Scientist: The target is a bacterial AAA family ATPase: MNQGRIIVITGSPGTGKTTTASIVAKESNMDKSVHMHTDDFFHYLSKGAIPPHLPESNEQNLVVIEAFLEAAKRYARGGYDVIVDGIVGPWFLEPWKALAQEDYEVHYIVLRASMEIRLRSKLKSVLIVQYLKILYNRN

The starting minibinder is: MKYIDYLKKVIKKNLKEAKKEFPDDLKEQFILLMGLYKDSIADYIIENDIDDPEFNKLAQKAFNGMMDILYKAENGEKLDFDEDVKKKILKRLQ

A model of the two together, with the target as the first chain:
Amino acid sequence: MNQGRIIVITGSPGTGKTTTASIVAKESNMDKSVHMHTDDFFHYLSKGAIPPHLPESNEQNLVVIEAFLEAAKRYARGGYDVIVDGIVGPWFLEPWKALAQEDYEVHYIVLRASMEIRLRSKLKSVLIVQYLKILYNRN
Amino acid sequence: MKYIDYLKKVIKKNLKEAKKEFPDDLKEQFILLMGLYKDSIADYIIENDIDDPEFNKLAQKAFNGMMDILYKAENGEKLDFDEDVKKKILKRLQ
């Protein structure tokens, strides 16, 4: 049974990360795949939700991100190609880096857009894809 | 602290660039600031092999300040972006 990969797609707003994640999941060369977005796990909070940018939300956010991380791991062990987006910023990369030390295959993709693409709307989808960088954690 | 000095410097640099690109649209200015900030922090972490929870905590704190200001502006609050943004973001790093 082949374990799936975990592919983390990050990038600033307007770089097309969610669209890119959807395409990568649909065009995976594995038999099955899943596209996971962190917003979905925050939306599952039915009562007591705190806006995640507020200081008092720190404990909530840790719980949600840890649950999200465990779900990604479970899909990977089930043989799914796991495409993850919605990680807020690079300060949250450490849990994903640690997975490479736990015998998971982890790939990081940081989408970049030129300043021109960010300031103008025309051609932004094409130029965003052209500035892709791939960041790795390797053992 | 070396991290705080770096973060203040990069936030000021990112804000200056955002003002240059969107001088008359404070909302777009702030959205660009946040994107430039995330890119800068990712580069810093990679280039310096940062694996330090204190840096991550400080970097997140500054970003959360930016988000809070944008959230308040979108909900109709009047903000003096030039004064309140600098004070509310940079002071939170202390």
């Amino acid at each position: 049974m082949n374990q799936g990969r975990i592919i983390v797609i990050t990038g600033s707003p307007g770089t097309g990360k969610t669209t890119t994640a959807s395409i990568v999941a649909k065009e995976s060369n594995m038999d099955k795949s899943v596209h996971m977005h962190t917003d979905d796990f925050f939306h599952y909070l039915s009562k007591g939700a705190i806006p995640p940018h507020l200081p008092e939300s720190n404990e909530q956010n840790l719980v949600v991100i840890e649950a999200f991380l465990e779900a990604a791991k479970r899909y990977a062990r089930g043989g799914y190609d796991v495409i993850v987006d919605g990680i807020v910023g690079p300060w949250f990369l450490e849990p994903w880096k640690a997975l490479a030390q736990e015998d998971y295959e982890v790939h990081y993709i940081v989408l970049r857009a030129s300043m021109e693409i960010r300031l103008r709307s025309k051609l932004k989808s094409v130029l965003i894809v052209q500035y892709l960088k791939i960041l790795y954690n390797r053992n | 602290m070396k991290y705080i000095d770096y973060l203040k410097k990069v936030i000021k640099k990112n804000l200056k660039e955002a003002k240059k690109e969107f001088p008359d649209d404070l909302k777009e200015q702030f959205i660009l600031l946040m994107g430039l900030y995330k890119d800068s922090i990712a580069d810093y972490i990679i280039e310096n092999d940062i694996d330090d929870p204190e840096f991550n905590k400080l970097a997140q704190k500054a970003f959360n300040g930016m988000m809070d200001i944008l959230y308040k502006a979108e909900n109709g609050e009047k903000l003096d972006f030039d004064e309140d943004v600098k004070k509310k973001i940079l002071k939170r790093l202390q």

All structures and binding effects here are computed, not measured.

What does Y71K do in the binder's third helix?

Colleague: Tyr71 rests against the target's His53. With lysine, the variant ranks worse and has no dependable bound model. A flexible, charged chain probably replaces that ring contact poorly.

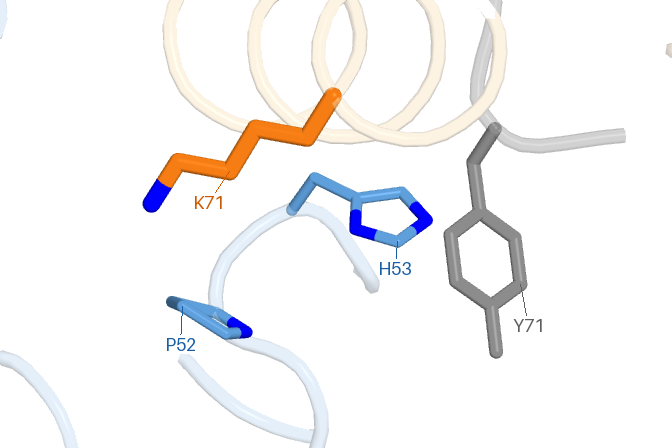
Y71K overlaid on the earlier pose near Pro52 and His53, with the old side chain gray, the new orange and target residues blue. Throughout, dashed lines are the polar contacts of just the one model drawn; the discussion ignores those that don't recur across predictions.

Scientist: And G35R, in the second helix?

Colleague: Gly35 just grazes the target's Ser12 and Pro13. Predicted binding is weaker, and the binder's placement is uncertain. There may be too little room for arginine beside that target loop.

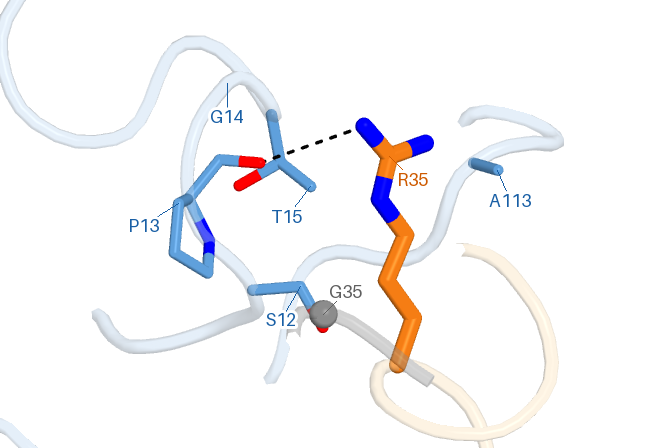
G35R beside target Ser12, Pro13 and Ala113.

Scientist: What about E17L with D39L?

Colleague: Glu17, in the first helix, brushes target Met115, while Asp39, in the second, forms salt bridges with target Arg112 and Arg118. The pair comes out behind in the prediction, with no reliable pose. Losing those bridges is a plausible cause, though either mutation could contribute.

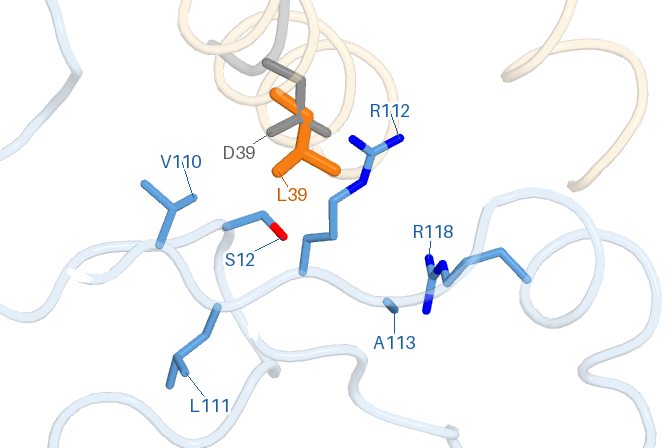
D39L near target Arg112, Ala113 and Arg118.

Scientist: How do I45W and Q60D fare together?

Colleague: Ile45, in the second helix, touches target Pro90, and Gln60, in the third, lies against target Trp91 and Phe92. This variant is inferior by the score. Its contacts are unresolved, but extra bulk or a charge beside those rings could be unfavorable.

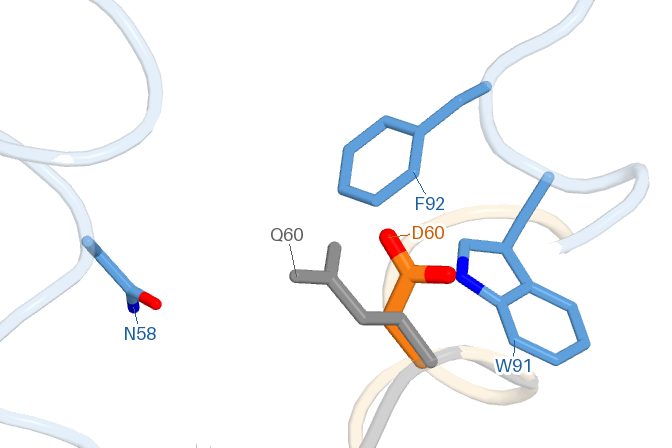
Q60D overlaid on the earlier pose, with target Asn58, Trp91 and Phe92.

Scientist: And Y37E, D43L and Q60H?

Colleague: Tyr37, in the second helix, joins Gln60 against target Trp91, and Asp43 pairs with target Arg112. The variant ranks worse and cannot be placed confidently. It removes both an aromatic contact and a salt bridge, and either loss might matter.

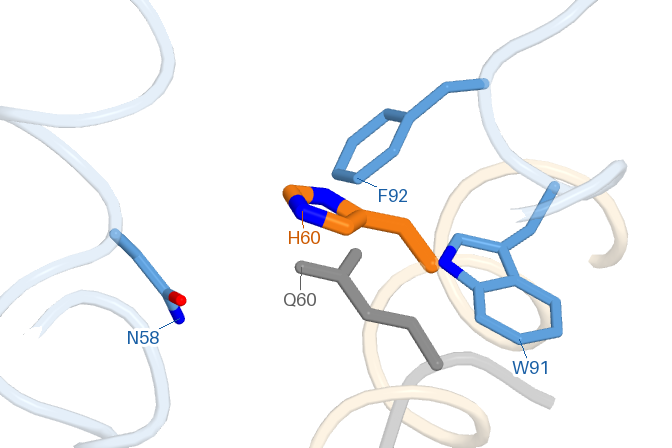
Q60H superimposed on the earlier pose near target Trp91 and Phe92.

Scientist: What happens with A42G and I46E in the second helix?

Colleague: Ala42 contacts target Pro90, and Ile46 contacts target Leu135. This variant comes out ahead in the prediction and becomes the parent sequence. Gly42 only skims Pro90, and Glu46 has no lasting partner. The binder shifts: Lys38 reaches target Pro90, Asp39 hydrogen-bonds to the backbone of target Ala113, and contacts with target Leu119 disappear. Trimming a side chain may permit that repositioning, but neither mutation can take sole credit.

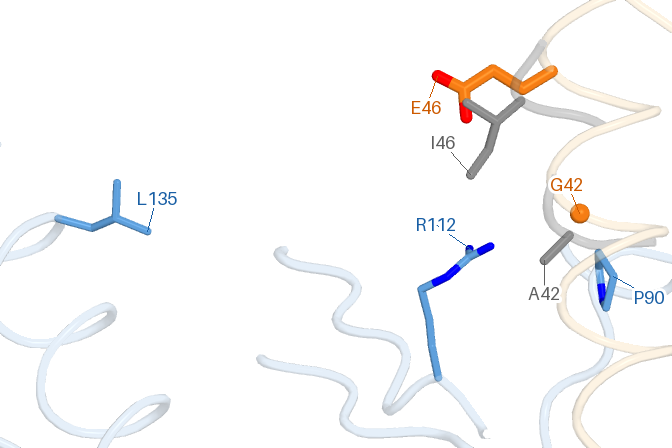
A42G and I46E with target Pro90, Arg112 and Leu135.

Scientist: On that parent sequence, what do A59T and Q60F do?

Colleague: Both third-helix residues meet target Trp91, Ala59 only lightly. Predicted binding weakens, and no clear pose emerges. The larger side chains may crowd the tryptophan.

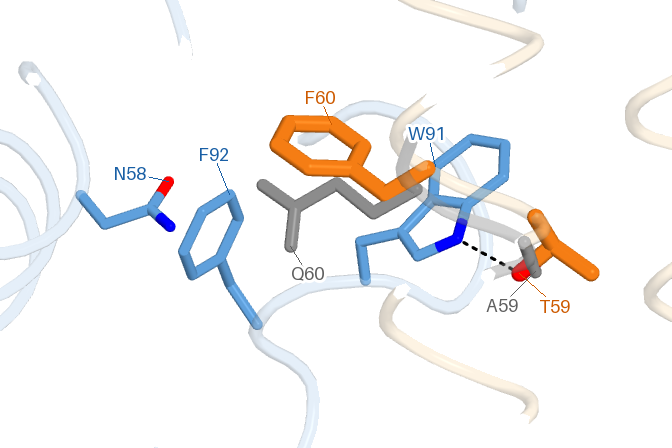
A59T and Q60F beside target Asn58, Trp91 and Phe92.

Scientist: What about D39E alone?

Colleague: Asp39 lies against target Arg112 and bonds to the Ala113 backbone. The variant ranks about the same, so the parent sequence stays. In a shifted pose, Glu39 hydrogen-bonds to target Ser12 and forms a salt bridge with Arg118, apparently trading one set of polar contacts for another.

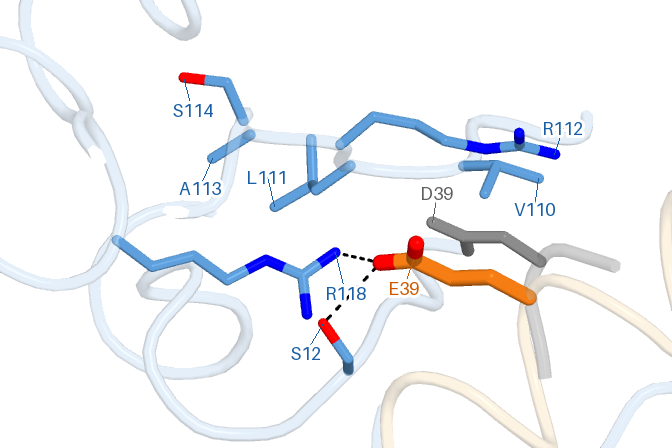
D39E among target Ser12, Arg112, Ala113 and Arg118.

Scientist: And N56K, in the third helix?

Colleague: Asn56 touches target Trp91. The prediction is essentially level, and the mutation is not kept. Lys56 preserves that contact and adds a salt bridge to target Glu94. The binder's Asp51 also ends up near Glu94, so repulsion may offset the gain.

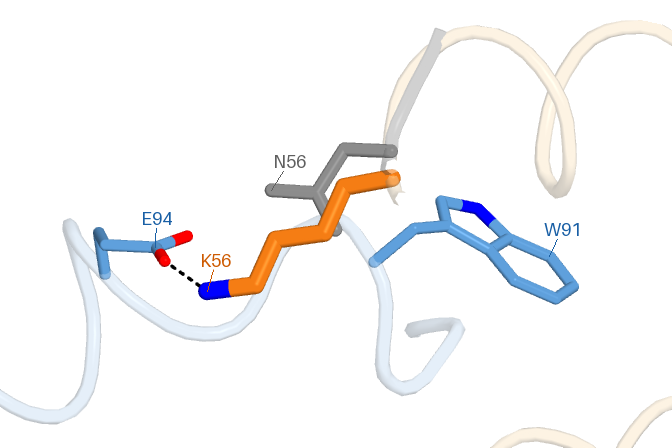
N56K with target Trp91 and Glu94.

Scientist: How about G35W with N56V?

Colleague: Gly35 now sits lightly against target Ser12 and Ala113, and Asn56 against Trp91. This variant ranks far worse, without a trustworthy pose. As with arginine, crowding at position 35 seems likely, though valine may add to the cost.

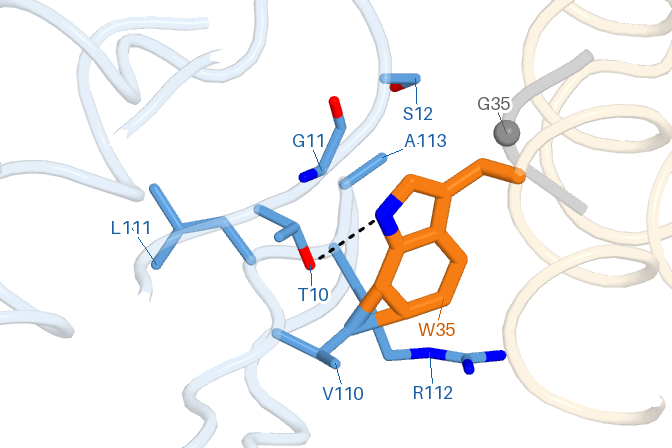
G35W near target Thr10, Ser12 and Ala113.

Scientist: What do D39Y and Q60M give?

Colleague: Asp39 engages target Arg112 and Ala113, while Gln60 meets target Trp91. The result is inferior by the score, and its docking is unclear. Tyrosine may be too large for the site aspartate occupies, but methionine's effect cannot be separated.

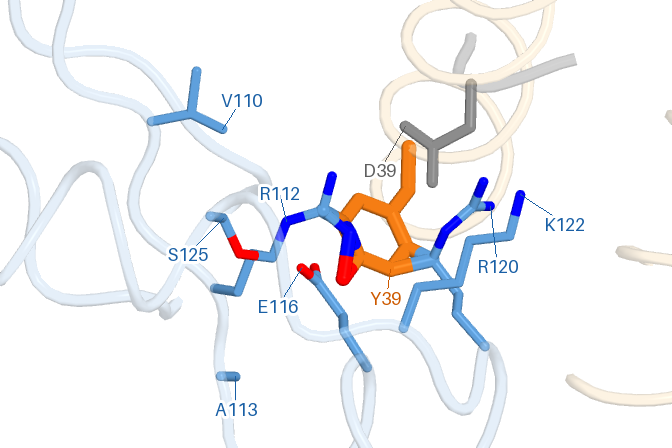
D39Y near target Val110, Arg112 and Ala113.

Scientist: And L32Y, G35Y and Q60W together?

Colleague: Leu32, in the second helix, contacts target Ile117, Gly35 borders target Ser12 and Ala113, and Gln60 leans on target Trp91. Predicted binding is far weaker, with no settled arrangement. The added rings may obstruct a close approach, consistent with the other enlargements of Gly35.

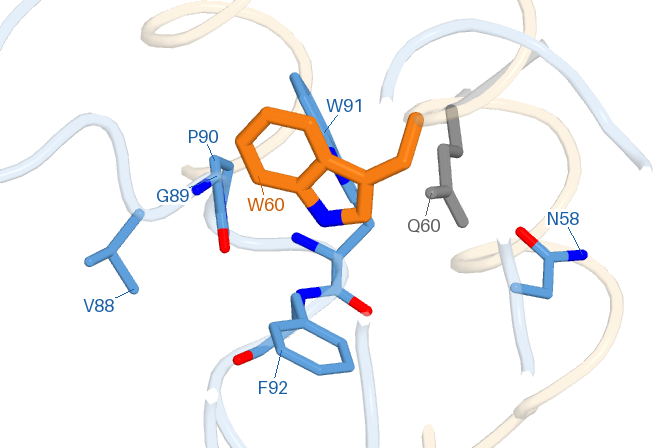
Q60W overlaid on the earlier pose near target Pro90, Trp91 and Phe92.

Scientist: What about K38M, F63L and D68E?

Colleague: Lys38, in the second helix, hydrogen-bonds to target Thr10 and touches Pro90. In the third, Phe63 contacts target Ile87 and Trp91, and Asp68 hydrogen-bonds to target His53. The variant comes out behind in the prediction. With several contacts altered and no reliable model, the cause stays open.

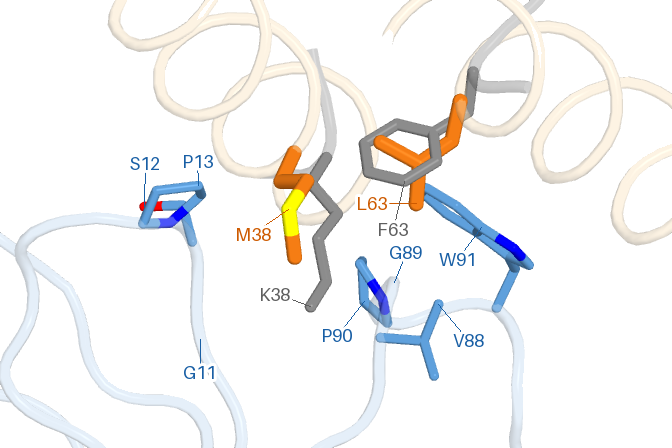
K38M and F63L near target Ser12, Val88, Pro90 and Trp91.

Scientist: What does D39L do by itself?

Colleague: It replaces the aspartate beside target Arg112 and Ala113, and it ranks worse. The pose is uncertain, but leucine's side chain cannot hydrogen-bond. Since glutamate is tolerated, this position seems to need polarity.

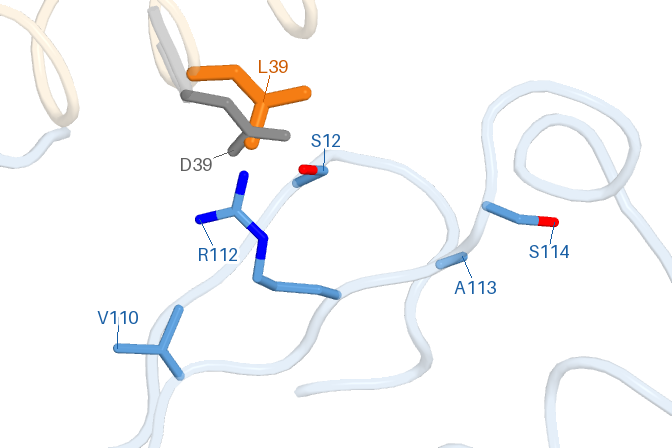
D39L beside target Ser12, Arg112 and Ala113.

Scientist: And L36P with D43L?

Colleague: Both lie in the second helix, where Leu36 touches target Ala113 and Asp43 bridges to target Arg112. The variant falls far behind in the prediction and lacks a credible pose. Proline may disrupt the helix, on top of the lost charge pair.

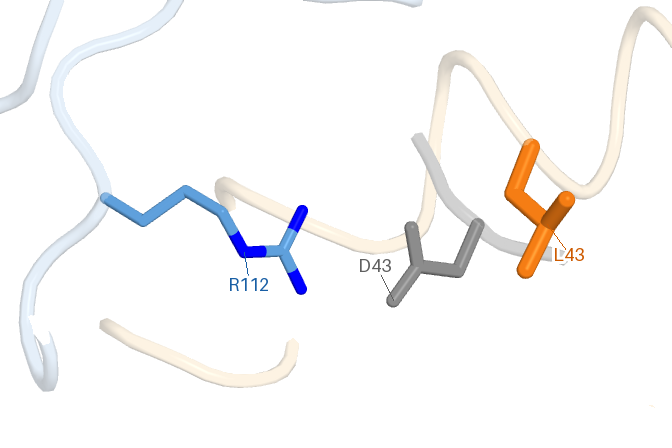
D43L superimposed on the earlier pose beside target Arg112.

Scientist: How do E21A and D39N fare?

Colleague: Glu21, in the first helix, contacts target Ile117, and Asp39 meets target Arg112 and Ala113. The ranking is about unchanged, so neither is carried forward. The binder shifts, with Ala21 touching target Met115, while Asn39 stays against Arg112 and hydrogen-bonds to target Ser12. This suggests that position 39 can do without a charge.

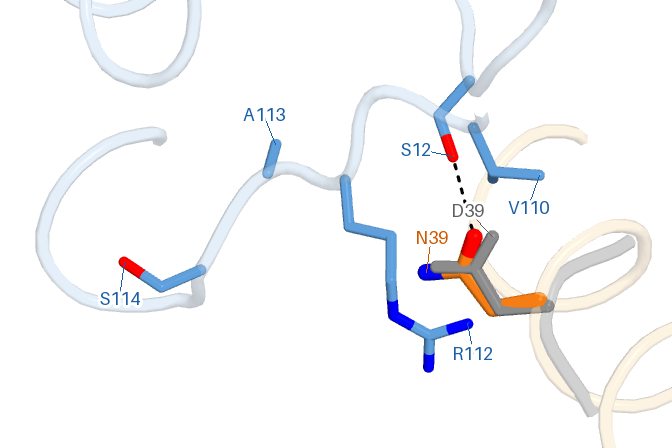
D39N with target Ser12, Arg112 and Ala113.

Scientist: What about K38W?

Colleague: Lys38 has its hydrogen bond to target Thr10 and its contact with Pro90. Predicted binding is far stronger, and this becomes the parent sequence. Trp38 nestles among the target's Thr10, Gly11, Ser12, Val110 and the loop from Ile87 to Pro90. Its broad, rigid ring probably fills a recess that a slender chain cannot. As the pose shifts, Gln60 hydrogen-bonds to target Trp91, and Asp39 exchanges its bond to target Ala113 for a salt bridge with Arg112.

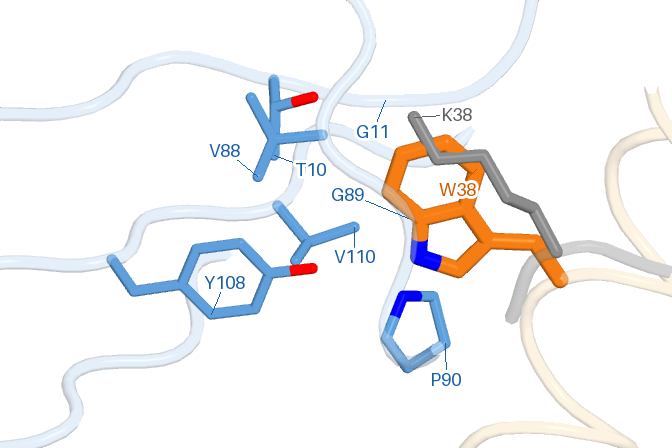
K38W among target Thr10, Gly11, Val88, Pro90 and Val110.

Scientist: From there, what do D39N, I45M and F81I do?

Colleague: Asp39 pairs with target Arg112, Ile45 touches target Pro90, and Phe81, in the fourth helix, has no consistent target contact. The variant is superior by the score and becomes the parent sequence. Asn39 stays beside Arg112 and bonds to the target's Ala113 backbone, Met45 reaches both Pro90 and Trp91, and Ile81 remains off the interface. Trp38 also gains target Trp91, and Asp43 bridges to Arg112. Fuller packing around Trp91 may help, but the individual contributions are unknown.

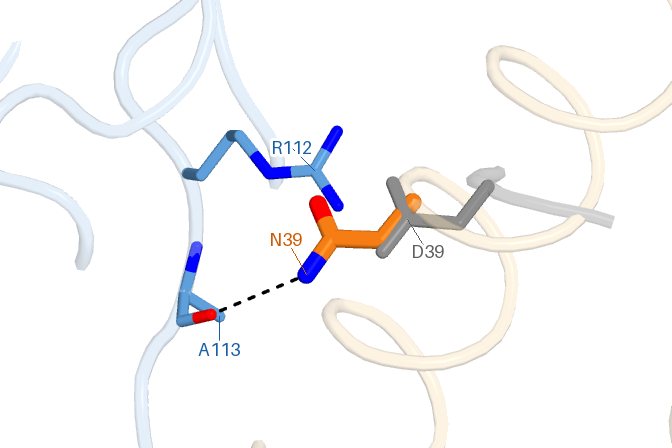
D39N beside target Arg112 and Ala113.

Scientist: And D49G, M67F and Y71K?

Colleague: Asp49 lies in a loop with no regular target partner, while Met67 and Tyr71, in the third helix, touch target His53. The variant ranks worse. Gly49 gains no steady contact, Phe67 turns to target Pro13 and Ile87, and Lys71 scarcely reaches His53. Reduced packing on that histidine could explain it, in keeping with Y71K alone.

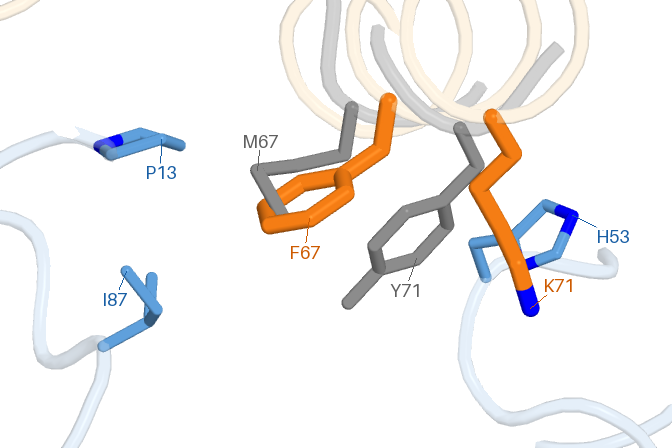
M67F and Y71K with target Pro13, His53 and Ile87.

Scientist: Which design ranks best overall?

Colleague: The one carrying K38W, D39N, A42G, I45M, I46E and F81I. It ranks far better than the start and has a confidently predicted interface. Its sequence is: MKYIDYLKKVIKKNLKEAKKEFPDDLKEQFILLMGLYWNSIGDYMEENDIDDPEFNKLAQKAFNGMMDILYKAENGEKLDIDEDVKKKILKRLQ

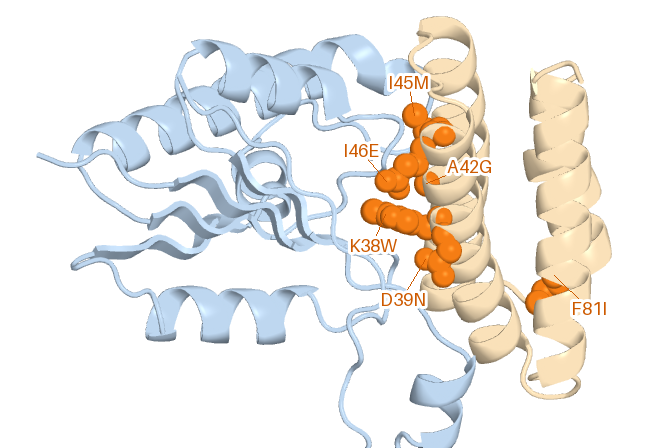
The final complex, with the target pale blue, the binder pale orange and side chains that differ from the start as orange spheres.

Scientist: So what does this target want from a binder?

Colleague: The predictions most clearly favor tryptophan at binder position 38, seated between target Thr10, Val110 and the Ile87 to Pro90 loop. The binder's Tyr37, Ile41, Met45 and Phe63 supply nonpolar packing around target Trp91, with Gln60 adding a hydrogen bond. Near target Arg112, the predictions favor a modestly sized polar residue at 39, and the best design keeps an acidic Asp43. At target His53, they prefer tyrosine to lysine at 71, alongside Met67 and Asp68.

They disfavor bulk at Gly35 and leucine at 39, and proline within the second helix looks risky. Every variant replacing Gln60 or Asp43 also ranks worse, though always with other mutations present, so the case for keeping those two is less certain.